# Designing a minibinder for tubulin-specific chaperone A

The target is tubulin-specific chaperone A from Bacillota, possibly a single domain of it.

Target sequence: MEVYDEAHALARSLRASAEFQRLLKAKDALQREPEKLKRVTEFKAKEFEVEGQRLLGVDLPPEKLEALQRLADLLLLDPVAREYLEAEARFARLFSDVQKIVLDAVKEWEPLLPPGAGERRAKESEPGGR

Starting binder: SEEEEDDELEDFVEKVIDKMEELVKTRGGSRRRQIAFYAWQLINLYEEFRRARAEGDKERKRAARRAILLTISLFLFFMRNQ

Folding the sequences together gives this model.
Amino acid sequence: MEVYDEAHALARSLRASAEFQRLLKAKDALQREPEKLKRVTEFKAKEFEVEGQRLLGVDLPPEKLEALQRLADLLLLDPVAREYLEAEARFARLFSDVQKIVLDAVKEWEPLLPPGAGERRAKESEPGGR
Amino acid sequence: SEEEEDDELEDFVEKVIDKMEELVKTRGGSRRRQIAFYAWQLINLYEEFRRARAEGDKERKRAARRAILLTISLFLFFMRNQ
């Protein structure tokens, strides 16, 4: 059985999964309520900012962490916002588990990371098609 | 401005890549492999972003930006759930 056939089967299974179907329904319900969608979107943006800063070792004012938590608590009181956030978390876990299975199967590959991989490139050093 | 946002994104992404490479050195097993994969993927997306930016291809640049932010979001989910 070819790798691409199995990849398509996996993609179909992910789409058909209870986790993904729950997420789709929750997202659709959220999108029908623009004010709630806006609040969830703003929360997700703030969450990304805070978690990114913590990853990089930035000391955050306790007030910023407390404000994020209060926003989360308020959103969890709303059934539509809560269901979206919970469904997203469940699907993210499923996706991570699938990724782990795949990566464990090819563990000898473990990508070699070049030194200075994050360095900016000079404009002329990467003309397309080279 | 869009140029300022692009500069801020590049600075942020470079720091995240450096952190991922640091974390790879202190982890083992499946966790190490997953972090290395995220780093590899983010490096490739970042190079695409820079190429599109240098070429003035706004559609490709914005697509790469979205992919970068998605990749970092998934990584943050992964780190939170460990």
């Amino acid at each position: 059985m070819e790798v691409y056939d199995e990849a398509h089967a996996l993609a179909r299974s992910l789409r058909a999964s209870a986790e993904f179907q729950r997420l789709l329904k929750a997202k659709d319900a959220l999108q029908r309520e623009p004010e709630k969608l806006k609040r969830v979107t703003e929360f997700k943006a703030k969450e990304f900012e805070v978690e990114g800063q913590r990853l990089l070792g930035v000391d955050l004012p306790p007030e910023k962490l407390e404000a994020l938590q209060r926003l989360a608590d308020l959103l969890l009181l709303d059934p539509v916002a809560r269901e979206y956030l919970e469904a997203e978390a469940r699907f993210a876990r499923l996706f991570s588990d699938v990724q782990k299975i795949v990566l464990d199967a090819v563990k000898e590959w473990e990508p070699l990371l070049p030194p200075g991989a994050g360095e900016r490139r000079a404009k002329e050093s990467e003309p397309g098609g080279r | 401005s869009e140029e300022e946002e692009d500069d801020e994104l590049e600075d942020f992404v470079e720091k995240v890549i450096d952190k991922m490479e640091e974390l790879v050195k202190t982890r083992g097993g499946s966790r190490r492999r997953q972090i290395a994969f995220y780093a590899w993927q983010l490096i490739n997306l970042y190079e695409e972003f820079r190429r599109a930016r240098a070429e003035g291809d706004k559609e490709r640049k914005r697509a790469a930006r979205r992919a970068i932010l998605l990749t970092i979001s998934l990584f943050l989910f992964f780190m939170r759930n460990q």

All structures and binding effects described here come from computation rather than experiment.

## The binder's second and third helices

The first candidate combines I43T, E47R and F77V, and is predicted to be harmful, so the starting binder remains the parent sequence. On helix 2, Ile43 only grazes the target's Leu113, and neither Thr43 nor either residue at position 47 holds a contact. On helix 3, Phe77 rests against the target's Ala92, which valine scarcely reaches. That lost packing is a plausible cause, though three changes are mixed here.

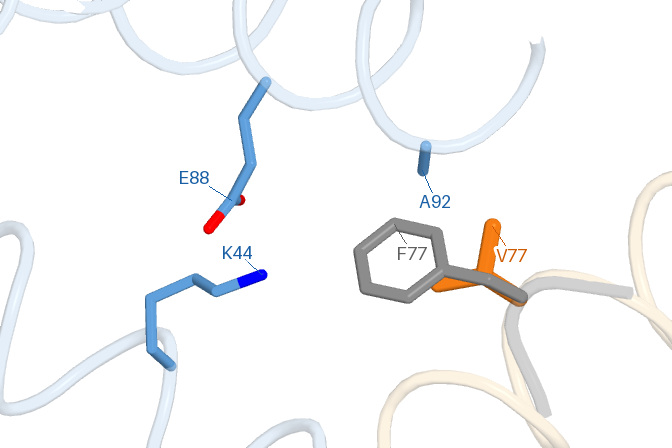
F77V beside the target's Lys44, Glu88 and Ala92, with the old side chain gray, the new one orange and target residues blue. Only one of the repeated predictions is pictured each time, with dashes for its possible hydrogen bonds; the text follows the consensus of the predictions, so the two can differ.

Together, A36R, I43T and L76F are predicted to be helpful. Ala36 on helix 2 hardly meets the target, whereas arginine forms a salt bridge with its Glu110, lies along Leu113 and hydrogen-bonds to that residue's backbone. Thr43 now sits against the target's Gly116 and Ala117, with a hydrogen bond to the Ala117 backbone. Exposed backbone suits such polar side chains, which may explain the gain.

On helix 3, Phe76 keeps leucine's contacts with the target's Phe48, Glu51 and Gly52 but gives up Leu55. The binder's Glu47 also finds the target's Arg120. No single change can claim the credit, and all three pass into the new parent sequence.

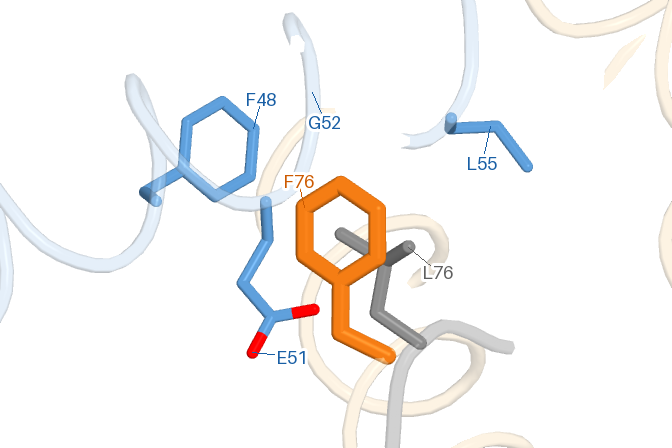
L76F with the target's Phe48, Glu51, Gly52 and Leu55.

The pair K25R and M79L is predicted to be harmless, but brings no gain and is not kept. Position 25 on helix 1 engages nothing either way, and Leu79 on helix 3 merely brushes the target's Leu55, where methionine had no lasting contact.

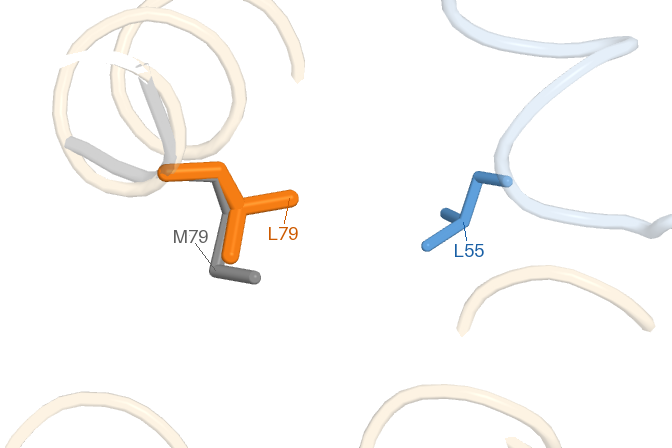
M79L near the target's Leu55.

A candidate with E47R, F77V and R80K is predicted to be harmful, and the parent sequence stays. Reversing the charge at binder position 47 turns the salt bridge with the target's Arg120 into a meeting of positive charges. Phe77 now covers the target's Glu88, Ala89 and Ala92, of which valine retains only Ala92. Lys80 on helix 3 preserves arginine's salt bridges to the target's own Glu47 and Glu51, making the other two changes the likelier culprits.

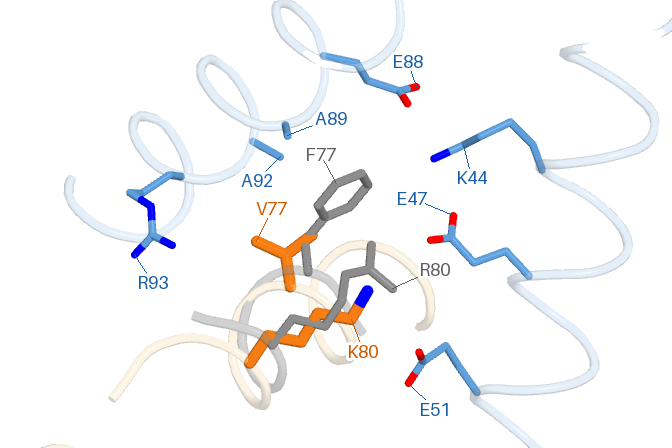
F77V and R80K with the target's Glu47, Glu51, Glu88, Ala89 and Ala92.

For W40F, L74I and N81E, the predicted effect is neutral, and none is adopted. Phenylalanine on helix 2 meets the same target residues as Trp40, namely Trp109, Leu113 and Pro114. On helix 3, Ile74 takes over leucine's contact with the target's Phe95, while Glu81 settles more closely against its Arg93 than asparagine does. Both hydrophobic sites seem to accept a similar side chain.

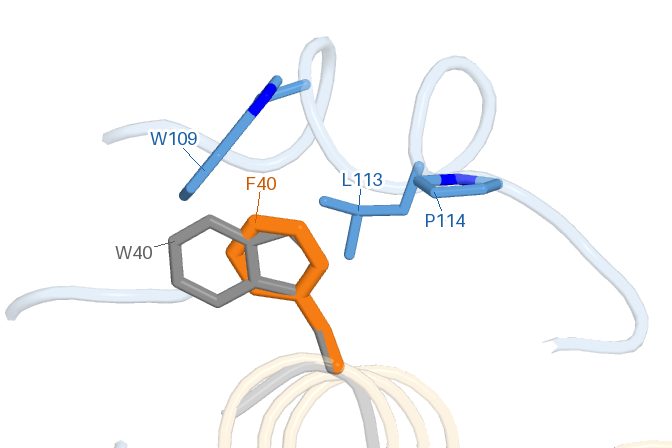
W40F with the target's Trp109, Leu113 and Pro114.

## Charged side chains at the interface

Combining R32I, R36K and Y38N, all on helix 2, is predicted to be very harmful, so the parent sequence stands. Isoleucine cannot keep Arg32's salt bridge to the target's Glu110. Lys36 still pairs with that glutamate but loses the packing and the backbone hydrogen bond to Leu113, suggesting that arginine's broad guanidinium group supplies more than charge. Asn38 gives up tyrosine's faint contact with the target's Gln99.

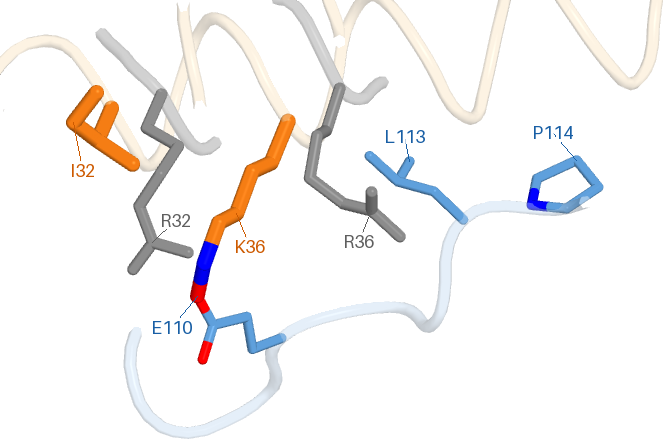
R36K and R32I with the target's Glu110, Leu113 and Pro114.

R33E, R36M and S73K are likewise predicted to be very harmful and are discarded. Arg33 on helix 2 forms a salt bridge with the target's Asp104, and glutamate puts a negative charge there instead. Met36 retains nonpolar contact with the target's Glu110 and Leu113 but neither polar interaction. On helix 3, Ser73 just grazes the target's Phe48, while lysine pairs with Glu88 at the price of approaching Lys44. The loss of both arginines probably dominates.

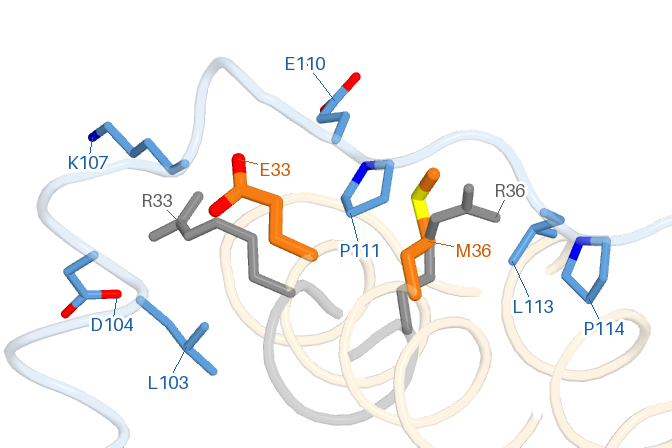
R36M and R33E with the target's Asp104, Lys107, Glu110 and Leu113.

The next candidate carries E47R and R80K and is predicted to be harmful, leaving the parent sequence in place. Lys80 again holds the target's Glu47 and Glu51, while the binder's Arg47 faces the target's Arg120 with the same charge. With Phe77 intact this time, suspicion falls on the charge reversal.

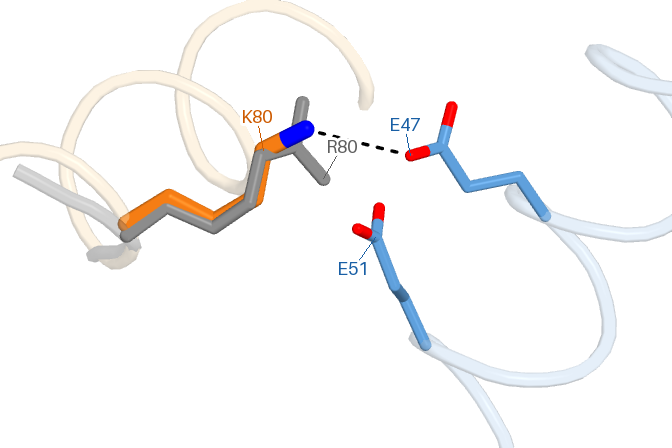
R80K with the target's Glu47 and Glu51.

Predictions also mark R33Y, T43V and R80Q as harmful, and the set is dropped. Tyr33 hydrogen-bonds to the backbone of the target's Leu103 and Val106 but forfeits the Asp104 salt bridge. Val43, lacking threonine's hydroxyl, loses the bond to the target's Ala117 and touches Pro114 instead. Gln80 offers a hydrogen bond to the target's Glu51 in place of the salt bridges. The new contacts apparently fail to compensate for the old.

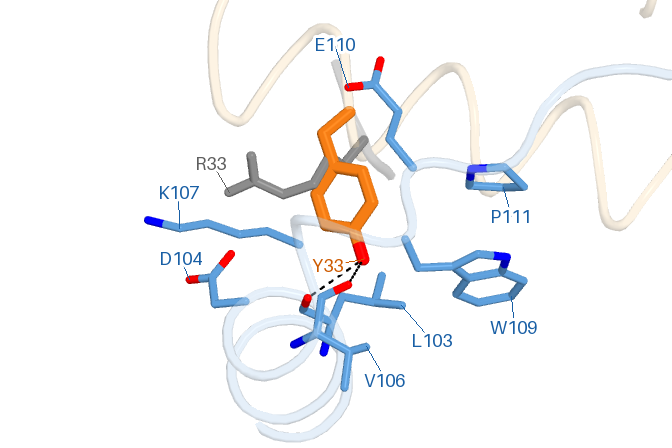
R33Y with the target's Leu103, Asp104, Val106, Lys107 and Glu110.

V24A with R80K is predicted to be helpful, and this candidate becomes the parent sequence. Position 24 on helix 1 has no lasting target contact as valine or alanine. Lys80 keeps the salt bridges to the target's Glu47 and Glu51 and also lies against Glu51. Elsewhere, the binder's Gln34 and Tyr38 gain contacts with the target's Gln99. These small differences do not clearly explain the improvement or tell us which change is responsible, although lysine evidently can serve at position 80.

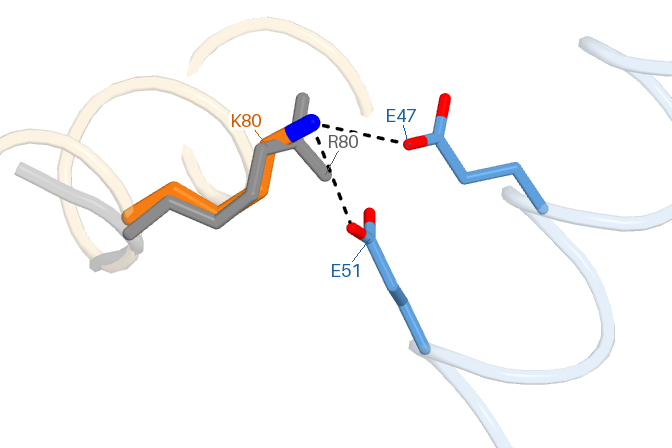
R80K beside the target's Glu47 and Glu51.

## Helix packing and the edges of the interface

Introducing E47R, L69K and F77V is predicted to be harmful, so none carries forward. The binder's Arg47 loses the salt bridge to the target's Arg120, and Val77 again abandons the target's Glu88 and Ala89. Lys69 on helix 3 still leans on the target's Phe48 as leucine does, presumably through its aliphatic stem.

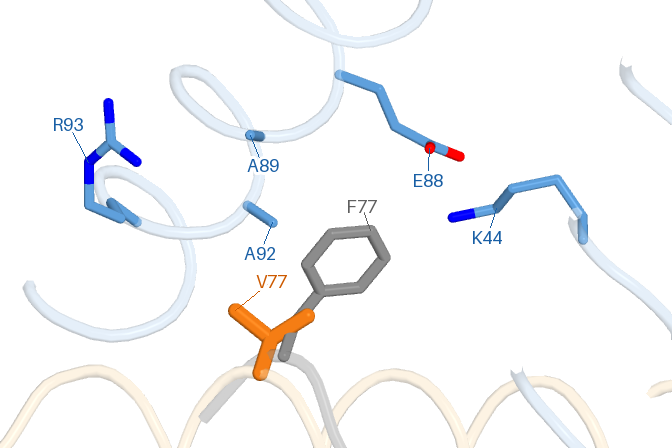
F77V with the target's Glu88, Ala89 and Ala92.

A54R paired with F77V also comes out as harmful in the prediction, and the parent sequence holds. Position 54 on helix 2 engages the target with neither side chain, which points toward Val77 and its contact with the target's Ala92 alone. Small alanines leave room on a helix surface that an aromatic ring can fill and a short, branched side chain probably cannot.

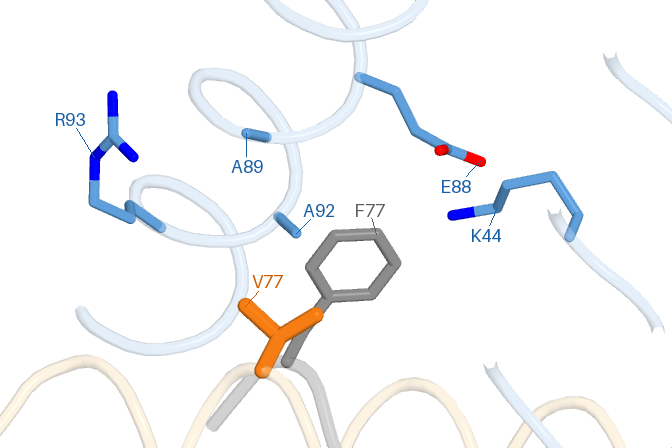
F77V near the target's Lys44, Glu88, Ala89, Ala92 and Arg93.

The candidate with V16A, Y46N and E47D is predicted to be harmless, without replacing the parent sequence. Ala16 on helix 1 loosens valine's contact with the target's Leu55, and Asn46 on helix 2 loses tyrosine's contacts with its Ala117 and Arg121. Asp47 preserves the salt bridge to the target's Arg120, suggesting that charge matters more than length here.

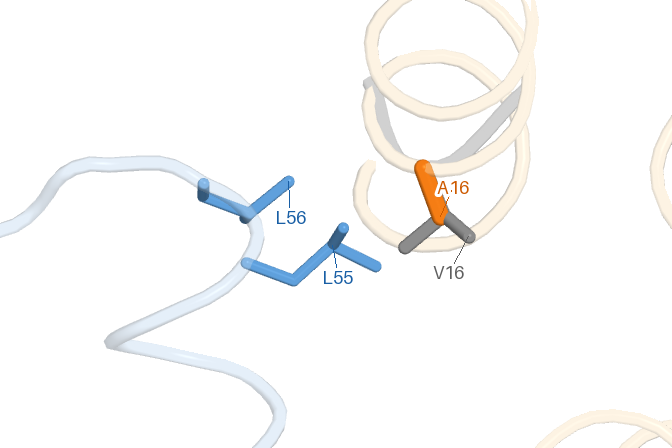
V16A with the target's Leu55 and Leu56.

For E14L, E21T and F75A, the predicted effect is very harmful, and all are set aside. On helix 1, Leu14 trades a salt bridge with the target's Arg121 for nonpolar contact with Arg120. Thr21 escapes the like charge of the target's Glu119 and meets Leu113, but loses a hydrogen bond to the Gly116 backbone. On helix 3, Ala75 cannot reach the target's Leu55 as phenylalanine does, and removing so large a ring might also loosen the binder's own fold.

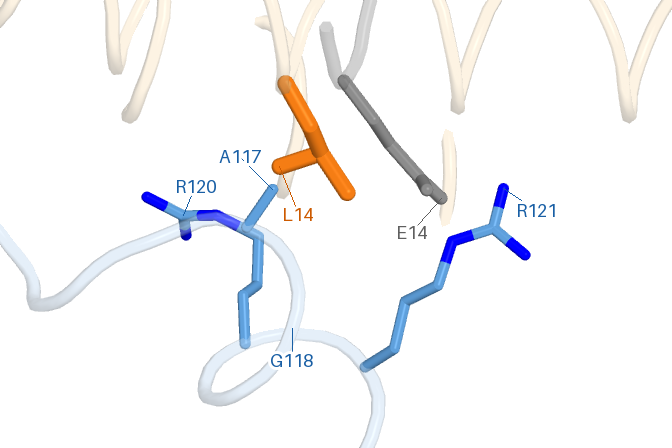
E14L with the target's Ala117, Gly118, Arg120 and Arg121.

E14S, D18H and R50W are predicted to be neutral overall, so the parent sequence is retained. Ser14 also loses the salt bridge to the target's Arg121, while Trp50 on helix 2 removes a positive charge near that arginine and makes no contact. These effects may cancel, or both may be minor. His18 on helix 1, like aspartate, only skims the target's Gly118 and Glu119. Losing Glu14 alone thus seems unlikely to explain the previous candidate's large drop.

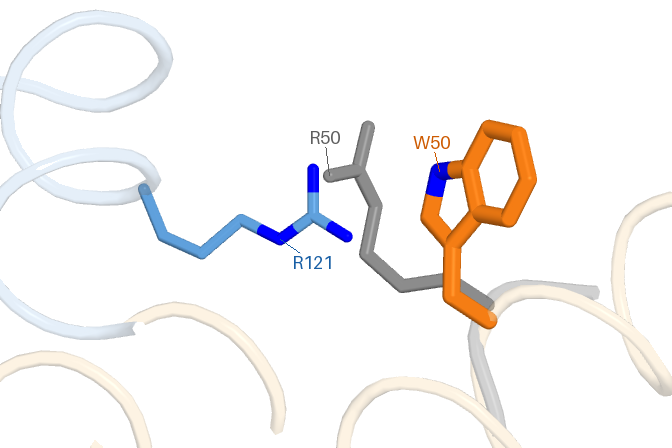
R50W near the target's Arg121.

A candidate bearing E10R and K80P is predicted to be very harmful and is not kept. Arg10 on helix 1 adds only a glancing contact with the target's Arg130. Pro80 loses the salt bridges to the target's Glu47 and Glu51 and, lacking a backbone amide hydrogen, may distort the end of helix 3. Proline is the likelier cause.

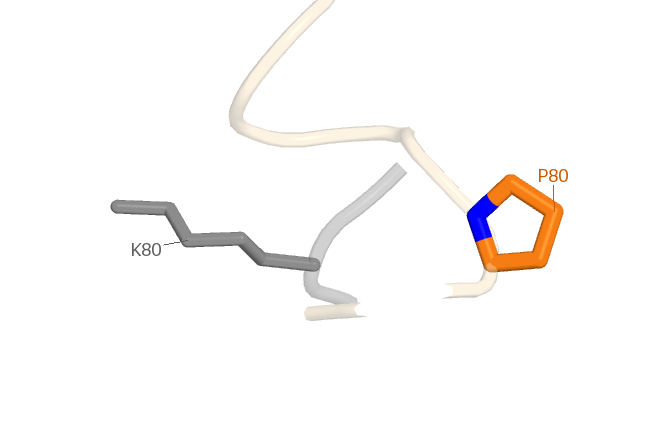
K80P, with the old binder laid onto the new pose and no target residue close enough to be drawn.

With E48A and F77V, the prediction is harmful, and the parent sequence is unchanged. Binder position 48 on helix 2 makes no lasting contact before or after, whereas Val77 once more lets go of the target's Glu88 and Ala89. The recurring pattern strengthens the case for a large side chain at position 77.

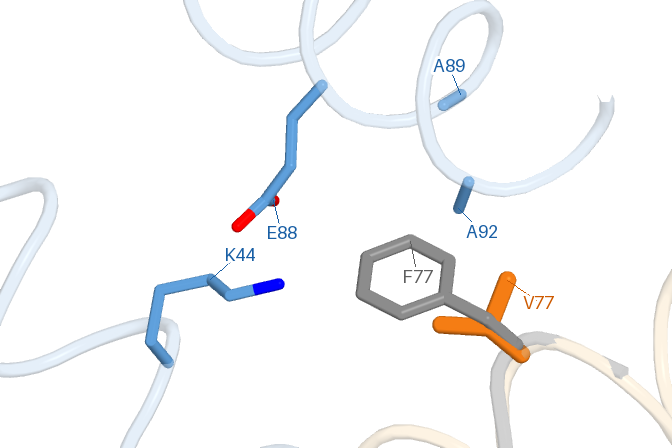
F77V beside the target's Lys44, Glu88, Ala89 and Ala92.

K25R and K58E are predicted to be harmless but are not adopted. Arg25 loses lysine's marginal contact with the target's Glu119, and position 58 on helix 3 stays clear of the interface with either charge.

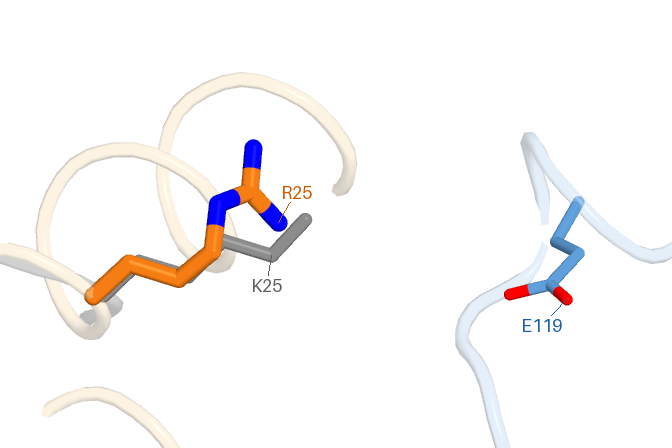
K25R near the target's Glu119.

The combination of R36K, Y38H and T43V is predicted to be harmful, and the parent sequence stays. Lys36 touches the target's Glu110 but loses arginine's salt bridge and backbone hydrogen bonds. His38 lacks tyrosine's hydrogen bond to the target's Gln99, and Val43 cannot bond to its Ala117 backbone. New salt bridges from the binder's Asp7 and Glu10 to the target's Arg121 apparently do not make up for this.

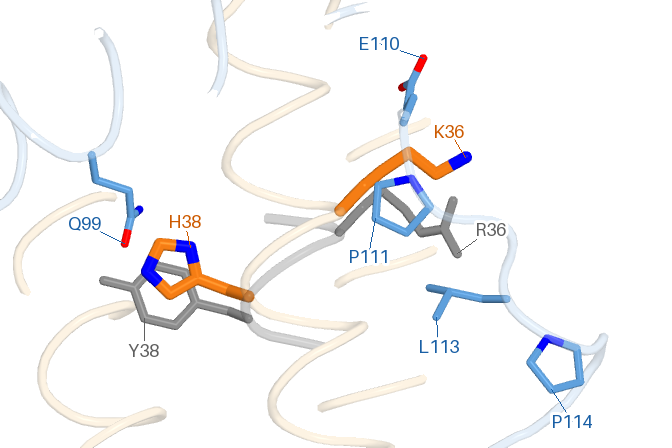
R36K and Y38H with the target's Gln99, Glu110 and Leu113.

## The whole interface

The best design carries A36R, I43T and L76F from the second candidate, plus V24A and R80K from the tenth. It is predicted to bind better than the starting binder, with a confidently modelled interface.

Final binder: SEEEEDDELEDFVEKVIDKMEELAKTRGGSRRRQIRFYAWQLTNLYEEFRRARAEGDKERKRAARRAILLTISLFFFFMKNQ

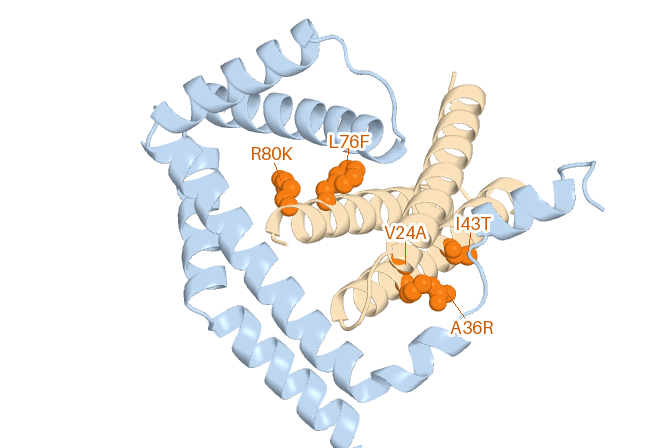
The final complex, with the target pale blue, the binder pale orange and side chains that differ from the start shown as orange spheres.

Along binder helix 2, the predictions favor arginines at positions 33 and 36, facing the target's Asp104 and Glu110, with Arg32 alongside. Arg36 also bonds to the target's backbone, which neither lysine nor methionine reproduces. They favor an aromatic residue at 40 against the target's Trp109, Leu113 and Pro114, threonine at 43 for its Ala117 backbone, and an acid at 47 opposite its Arg120.

Along helix 3, they favor phenylalanines at 75 and 76 against the target's Leu55 and Phe48 respectively, another at 77 over its Glu88, Ala89 and Ala92, and a positive residue at 80 for its Glu47 and Glu51. Binder positions 25 and 58 appear tolerant. Since every change came in company, these preferences are inferences, but the predictions argue against shrinking Phe75 or Phe77, reversing the charge at 33 or 47, removing the hydrogen bonds from 36 and 43, and putting proline at 80.